# Fitting a minibinder to the loops and strands of a cupin

This site on a bacterial cupin domain-containing protein mixes two kinds of chemistry. Its loops offer backbone groups, hydroxyls and positive charges, while its strands carry histidines and nonpolar side chains. A binder has to cover the greasy surfaces without leaving buried polar groups short of partners. All structures and outcomes here are computed predictions, not laboratory measurements.

Target sequence: MRSMIKSFSASLAALALTAGGSPAPAATCAAPGGNPLSQAPTSPKGVTDTVLSSVALGPEIGVDGRQLRTRRLVVQPGGIVPLHSHKDRPALIYTMSGAITEYSSACGKPIEHRAGDISREAEGLSHYWVNHGKVAAVLLSSDVYHGN

Starting 68-residue minibinder: ELEEVDEEDIDAENYDFELELINPDDPEKPRFKLHVSKKDGTPVSVPSLDDITFEELLDFLNKRGPPI

Modelled complex:
């Protein structure tokens, strides 16, 4: 077996079967309606995060008690970013490498993210993410949060 | 019996959570129990999480859940 055949698996076979020259999959919702999150995982699995940098927004723009921060998340194969909401914590999530599946209150179907895709997370969105693949997913999360 | 823990003393560093839909026959108004255990798997009793709405679940997770 080898990497170039894409022969093998859904993710790398997608690289072999559909992936050469294929349009990037949309990191947007393909179906109307919300995903019923009644079975959502509530604990993390195989996930680490690291704060890379932050900017206090009080001194910069007068928004006291808020920070603009960027974290790197690493989600191992089978890893889970558990159910959470973005009620007052807007975020942009860039997929740096690997792939990961999002289950969102704003979409009736899972949303597949690949390297280069970005997610907009605001307006009370609730969701969770699962890495169903065989390689780690690396995400950059930039958010405005309440933090010290 | 089980150790009782107030929800205000729970954090994701020391506890794990598992969600149960307790009224699967009424999908329009789901009700949940959030099962809480110590990291070694020992369950604890958290009565305020025994029958909650989805909004209450999200509020709890935002306050006490994993920092994500």
């Amino acid at each position: 077996m080898r990497s170039m055949i894409k022969s093998f698996s859904a993710s790398l076979a997608a690289l072999a079967l559909t992936a050469g020259g294929s349009p990037a999959p949309a990191a947007t919702c393909a179906a109307p309606g919300g995903n019923p999150l009644s079975q959502a995982p509530t604990s993390p699995k195989g996930v680490t995060d690291t704060v890379l940098s932050s900017v206090a927004l009080g001194p910069e723009i007068g928004v006291d008690g808020r920070q603009l921060r960027t974290r790197r998340l690493v989600v191992q194969p089978g890893g889970i970013v558990p159910l959470h909401s973005h009620k007052d914590r807007p975020a942009l999530i860039y997929t740096m490498s690997g792939a990961i599946t999002e289950y969102s209150s704003a979409c009736g179907k899972p949303i597949e993210h690949r390297a280069g895709d970005i997610s907009r997370e605001a307006e009370g969105l609730s969701h969770y993410w699962v890495n169903h693949g065989k390689v780690a997913a690396v995400l950059l999360s930039s958010d405005v949060y309440h933090g010290n | 019996e089980l150790e009782e823990v107030d929800e205000e003393d729970i954090d994701a560093e020391n506890y794990d959570f598992e969600l149960e839909l307790i009224n699967p026959d009424d999908p329009e108004k789901p009700r949940f129990k959030l099962h809480v255990s110590k990291k070694d798997g020992t369950p604890v009793s958290v009565p305020s999480l025994d029958d909650i709405t989805f909004e209450e679940l999200l509020d709890f997770l935002n306050k006490r859940g994993p920092p994500i």

Every substitution is in the binder. Each variant is built on and compared with the baseline, the best design so far.

## The binder's first strand and nearby loop

Variant 1 combines p.Ile10Val in a loop with p.Leu19Lys in the first strand. The starting design has no reliable placement, so neither old residue has assignable contacts. Once both substitutions are made, the binder is predicted to grip the target far more tightly, and this becomes the baseline. Lys19 hydrogen-bonds to the backbone of target Ser38 and Ala40 and rests against target Thr42, while Val10 makes no lasting contact. The lysine amine plausibly anchors the target loop as leucine cannot, though neither substitution is tested alone.

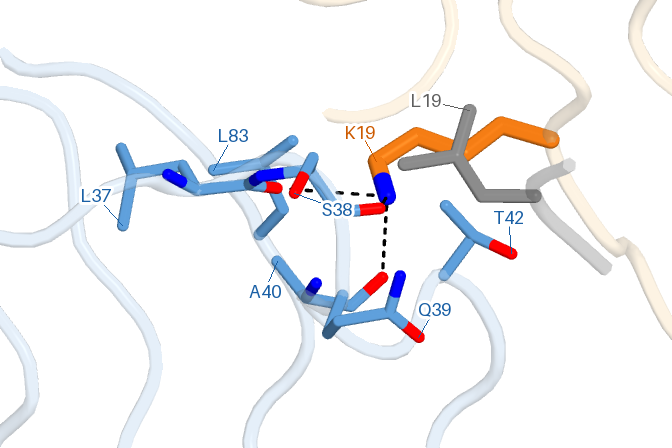
Binder p.Leu19Lys, with the old side chain gray, the new one orange, and target residues including Ser38, Ala40 and Thr42 blue. In every panel, a dashed line is a polar contact in that particular model; the description keeps to bonds found in a majority of the models.

Variant 2 makes p.Ala12Leu, where the loop alanine lies against target Pro44. This one is flagged as probably looser than the baseline and is dropped. Leu12 touches the same proline and gains no partner, so the contacts do not explain the loss.

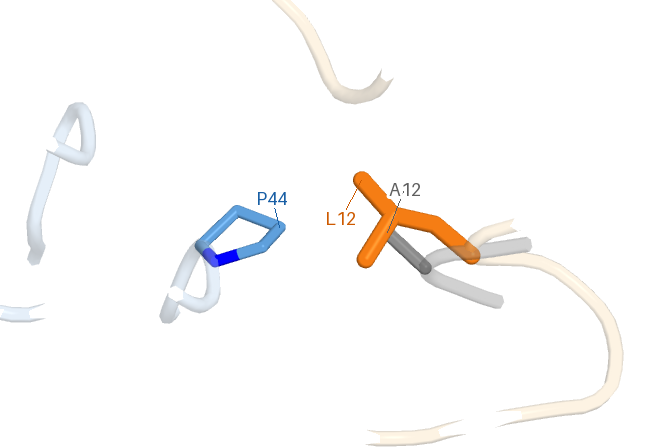
Binder p.Ala12Leu beside target Pro44.

## The C-terminus and the binder's strands

Variant 3 makes p.Ile68Thr. The terminal isoleucine nestles among target Val81, His84, Ile93, Trp129 and Leu139, and its backbone hydrogen-bonds to target His84 and Arg89. The predicted outcome is a greatly destabilized complex, so Ile68 stays. The binder no longer settles into a definite position. Threonine keeps the branched shape but is smaller and carries a hydroxyl, which probably suits this largely nonpolar pocket poorly.

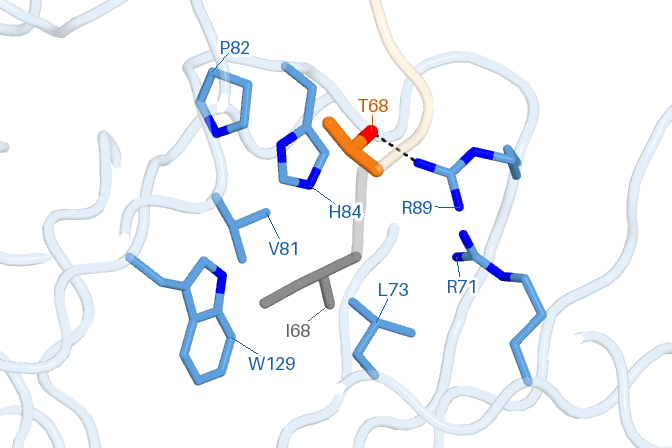
Binder p.Ile68Thr among target Val81, His84, Arg89 and Trp129.

Variant 4 joins p.Glu18Arg, p.Leu34Ala and p.Ile68Met. Glu18 grazes target Thr42, Leu34 leans on it from the second strand, and Ile68 occupies the pocket. In silico, the trio should lower affinity sharply, and it is discarded. No reliable placement remains. The charge reversal, the shortened strand side chain or the more flexible methionine could each be responsible.

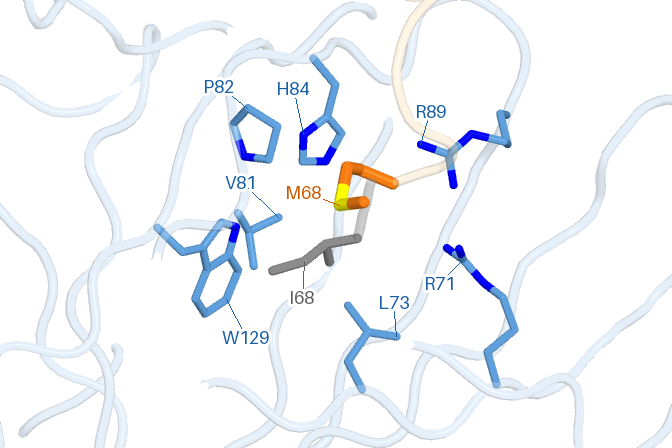
Binder p.Ile68Met with target Leu73, Val81, His84 and Trp129.

## The helix and the first strand

Variant 5 pairs p.Phe17Leu with p.Leu58Ala. Phe17 covers target Thr42, and its backbone hydrogen-bonds to target Thr42 and Ser43. Leu58, in the helix, contacts target Leu83, His84, Ser85 and Ser126. Once both are replaced, the binder is expected to hold far more loosely, so the baseline stands. Its position becomes uncertain, perhaps because two separate patches lose nonpolar surface together.

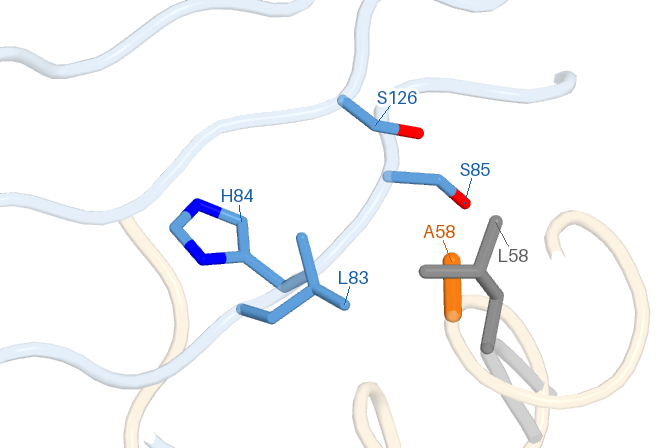
Binder p.Leu58Ala facing target Leu83, His84, Ser85 and Ser126.

Variant 6 makes p.Leu58Thr and p.Asn62Leu. Leu58 covers the patch around target Leu83, and Asn62, one helical turn along, hydrogen-bonds to the backbone and side chain of target Ser85. The pair is flagged as probably much looser and is set aside. No dependable binding geometry emerges. A leucine side chain cannot supply asparagine's hydrogen bonds, which is one plausible cost.

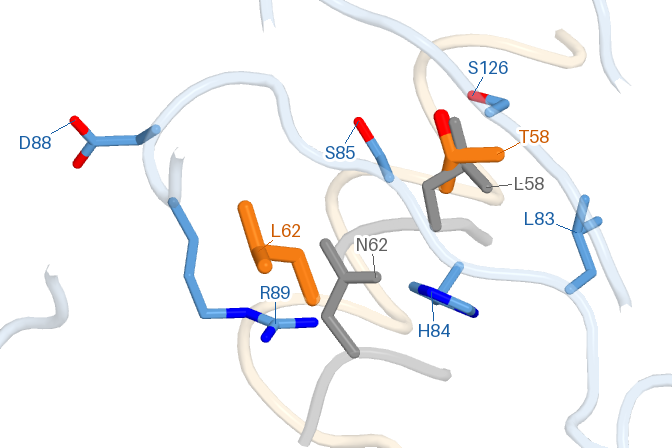
Binder p.Leu58Thr and p.Asn62Leu near target Leu83, His84 and Ser85.

Variant 7 combines p.Leu58Ala with p.Leu61Val. Both leucines touch target Leu83, and Leu61 also reaches target Thr42, bridging two loops. The computed outcome is a far less stable complex, and neither substitution is kept. The binder has no settled position, possibly because the shortened side chains no longer reach from the helix to the target.

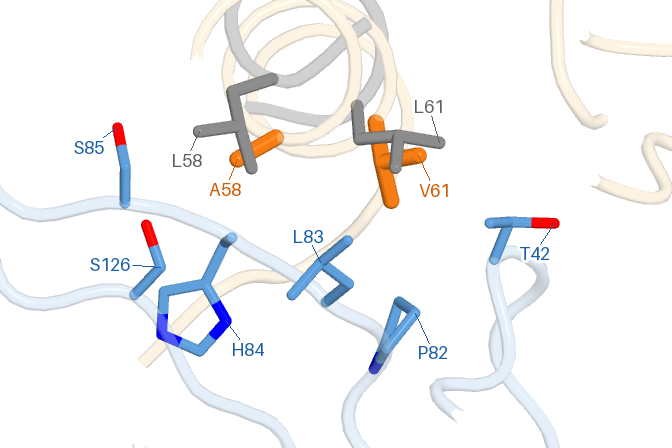
Binder p.Leu58Ala and p.Leu61Val with target Thr42, Leu83 and Ser85.

Variant 8 carries p.Phe17Tyr, p.Lys19Arg and p.Glu55Ile. Phe17 and Lys19 engage the target loop around Thr42, while the helix's Glu55 forms a salt bridge with target Lys87. In silico, this set should weaken binding greatly, leaving the baseline in place. New contacts cannot be assigned with confidence. Isoleucine cannot form the salt bridge, but the added hydroxyl or bulkier cation on the strand may also matter.

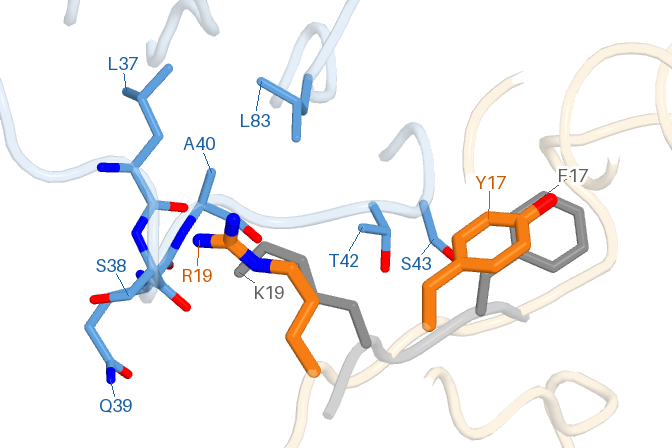
Binder p.Lys19Arg and p.Phe17Tyr, laid onto the earlier design's pose beside target Ser38, Ala40, Thr42 and Ser43.

Variant 9 makes p.Phe17Leu and p.Glu55Thr, replacing the ring on target Thr42 and the charge paired with target Lys87. With these in place, the modelled grip is much looser, and the variant is dropped. Again the binder finds no clear placement. Lost aromatic packing and lost charge pairing are both candidates.

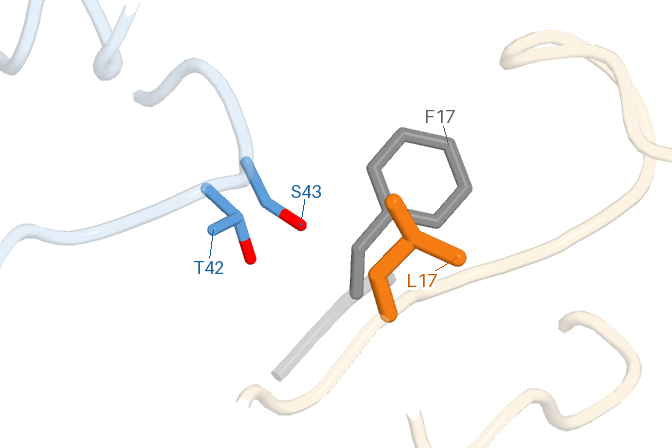
Binder p.Phe17Leu next to target Thr42 and Ser43.

## The helix and the C-terminal tail

Variant 10 pairs p.Leu58Thr with p.Pro67Gln. Leu58 covers target Leu83 through Ser85 and Ser126. Pro67 touches target His84, and its backbone hydrogen-bonds to target Arg71. This variant is flagged as probably tighter in the prediction and becomes the baseline. Gln67 keeps proline's contacts and adds packing and a hydrogen bond with target Arg89. Thr58 retains target Leu83 and Ser85, while binder Phe54 now reaches target Ser126 and binder Leu57 meets target Leu83. The new amide may supply the gain, with neighbors compensating for the smaller threonine. Since Thr58 is acceptable here, p.Asn62Leu becomes the stronger suspect in variant 6.

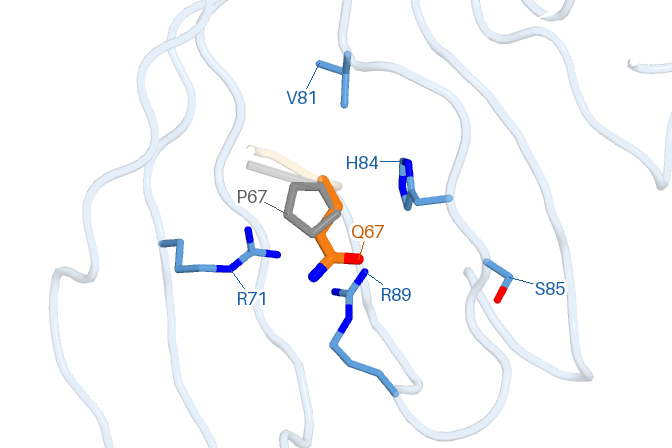
Binder p.Pro67Gln with target Arg71, His84 and Arg89.

Variant 11 makes p.Ile68Val alone. In this baseline, Ile68 touches target Val81, His84, Ile93, His127 and Trp129, and its backbone hydrogen-bonds to target Arg71, His84 and Arg89. The predicted outcome is a more stable complex, and Val68 is carried forward. Its partners are unchanged, so they do not explain the gain, although one carbon fewer may ease the fit. Valine and threonine are nearly the same shape, which suggests that polarity was the trouble in variant 3, albeit on a different baseline.

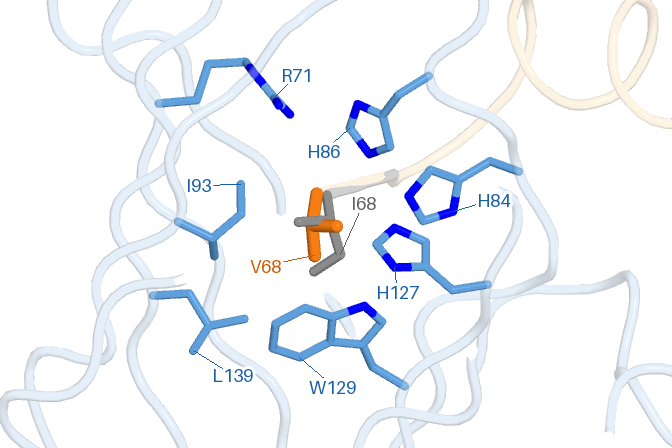
Binder p.Ile68Val among target His84, Ile93, His127 and Trp129.

## The tail together with the strands and helix

Variant 12 combines p.Phe17Tyr, p.Leu61Met and p.Val68Gln. Phe17 lies on target Thr42, Leu61 spans target Thr42 and Leu83, and Val68 fills the pocket. In silico, the combination should reduce affinity steeply, and it is discarded. No trustworthy placement survives. A polar glutamine in the pocket would fit the threonine result, but the other substitutions may contribute.

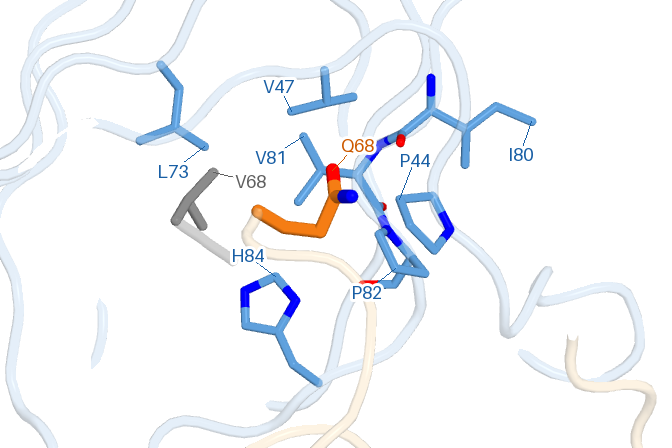
Binder p.Val68Gln, laid onto the earlier design's pose near target Leu73, Val81 and His84.

Variant 13 makes p.Phe17Ser and p.Pro66Val. Phe17 covers target Thr42, and Pro66 sits against target Pro44 and Val47. Once both are changed, the binder is predicted to hold far more weakly, so the baseline stays. Its position is unresolved. Serine removes the ring's packing surface and valine releases proline's restraint on the backbone, and either could be costly.

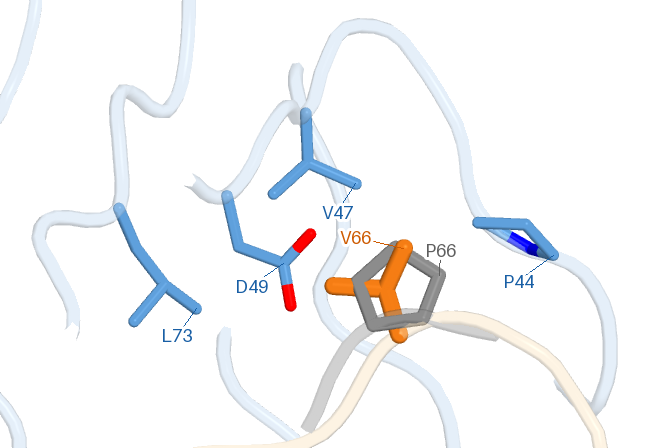
Binder p.Pro66Val beside target Pro44 and Val47.

Variant 14 carries p.Phe32Tyr, p.Asn62Asp and p.Gly65Val. Phe32 in the second strand and Gly65 in the tail have no persistent target contacts, while Asn62 hydrogen-bonds to target Ser85. The prediction flags this set as probably tighter, and all three enter the baseline. Asp62 preserves the serine bonds, Val65 gains contact with target Pro82, and Tyr32 still lacks a steady partner. Binder Glu55 trades its salt bridge with target Lys87 for a backbone hydrogen bond, binder Thr58 also bonds to that lysine, and binder Val68 loses touch with target Val81. Added packing, a stiffer tail or negative charge near a basic loop could each help.

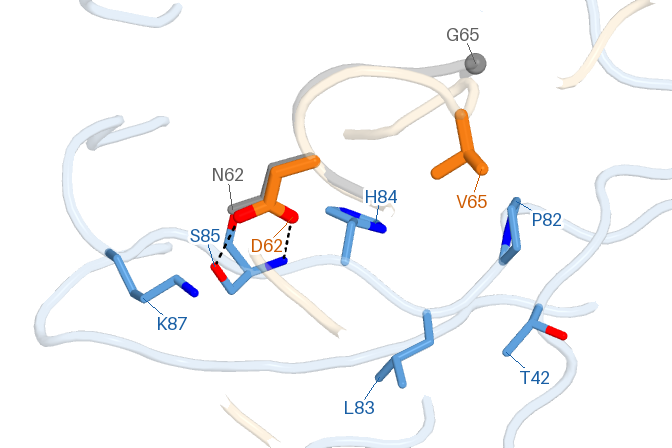
Binder p.Asn62Asp and p.Gly65Val with target Pro82, Ser85 and Lys87.

Variant 15 pairs p.Gln67Tyr with p.Val68Leu. Gln67 hydrogen-bonds to target Arg89, and Val68 contacts target His84, Ile93, His127 and Trp129. The modelled outcome is strong destabilization, and neither is kept. Tyr67 loses the arginine bond and lies against a patch including target Pro44, Val47 and Leu73. Leu68 reaches target Leu73, Val81 and Leu139, but its backbone exchanges bonds to target Arg71 and His84 for bonding to target His86. Binder Asp62 gains a salt bridge with target Arg89, while binder Leu34 and Leu57 lose their packing. The larger residues seem to rearrange the tail at a cost that new contacts do not repay.

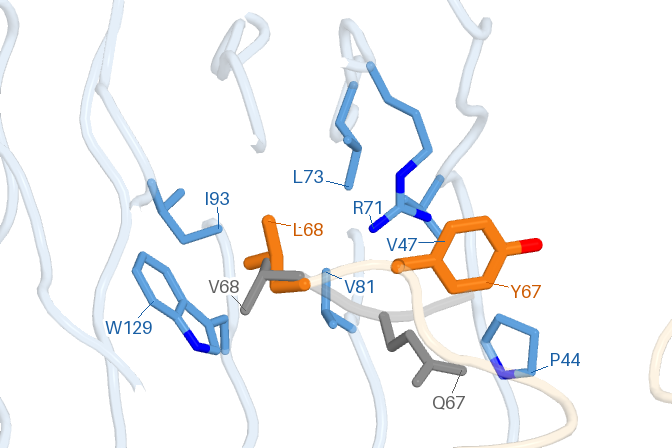
Binder p.Val68Leu and p.Gln67Tyr among target Pro44, Val47, Leu73 and Trp129.

Variant 16 combines p.Phe17Val, p.Glu18Asp and p.Val68Leu. Phe17 and Glu18 both hydrogen-bond through their backbones to target Thr42, and Val68 sits in the pocket. In silico, affinity should fall substantially, so the baseline holds. Val17 keeps its backbone bonds, but it and binder Leu34 no longer rest on target Thr42, which Asp18 only brushes. Leu68 keeps its backbone bonds and adds target Ser141, yet its packing shifts from target His84 and His127 toward Leu73, Val81 and Leu139. A loosened strand patch, a poorer pocket fit or both may be responsible.

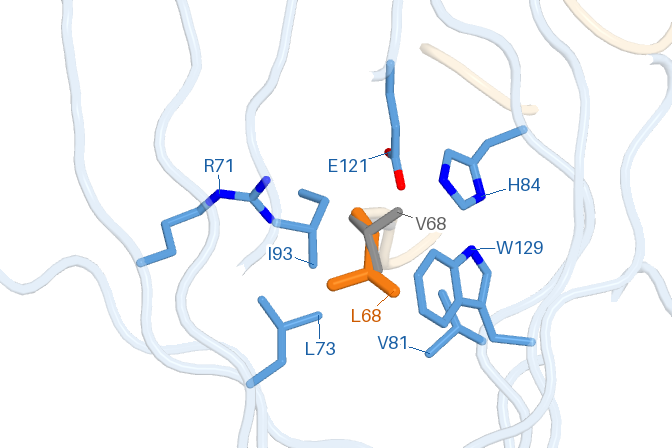
Binder p.Val68Leu with target Leu73, Val81, Ile93 and Trp129.

Variant 17 makes p.Phe17Leu and p.Leu61Ile. Both old residues touch target Thr42, and Leu61 also meets target Leu83. Once these are made, the predicted grip is far looser, and the variant is dropped. Both new residues keep the same partners. Binder Lys19 gains contacts with target Leu37 and Leu83, while binder Leu57 loses the latter. These shifts hardly explain so large a loss, though exact side-chain shape may matter.

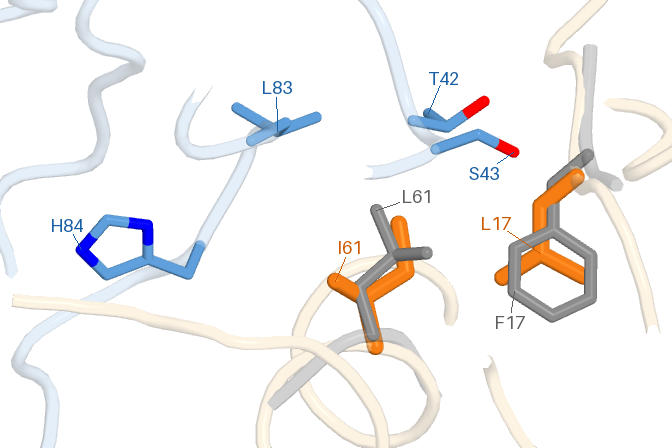
Binder p.Phe17Leu and p.Leu61Ile near target Thr42, Ser43 and Leu83.

## The whole interface

The best design is variant 14, predicted to bind far better than the start and with a confidently modelled interface. It carries p.Ile10Val, p.Leu19Lys, p.Phe32Tyr, p.Leu58Thr, p.Asn62Asp, p.Gly65Val, p.Pro67Gln and p.Ile68Val.

Final sequence: ELEEVDEEDVDAENYDFEKELINPDDPEKPRYKLHVSKKDGTPVSVPSLDDITFEELTDFLDKRVPQV

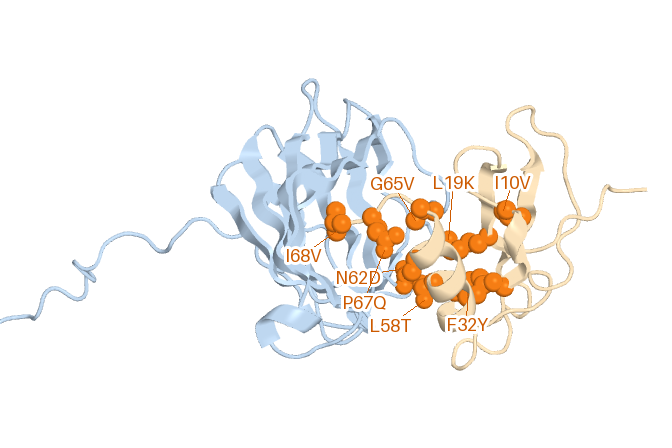
The final complex, with the target pale blue, the binder pale orange, and side chains that differ from the start as orange spheres.

The predictions favor a compact, nonpolar residue at binder position 68, tucked against target Ile93 and Trp129 with its backbone bonded to target Arg71, His84 and Arg89. Single substitutions support this: valine improves on isoleucine, whereas threonine does far worse. Leucine, methionine and glutamine appear there only in losing combinations. The favored tail also has nonpolar Val65 and Pro66 against target prolines, and Gln67 offering a hydrogen bond to target Arg89.

Along the helix, the predictions favor Leu61 bridging target Thr42 and Leu83, and aspartate or asparagine at binder position 62 to pair with target Ser85. Threonine is acceptable at binder position 58. On the first strand, they favor Lys19 reaching the target's loop backbone and Phe17 covering target Thr42. Every variant that replaces Phe17 fares far worse, although these helix and strand preferences all rest on combined substitutions.

The changes to avoid, as modelled, are a polar side chain at binder position 68 and leucine in place of the small binder Ala12. With less certainty, they also include alanine at binder position 58, loss of the ring at 17, and extra bulk at 67 and 68.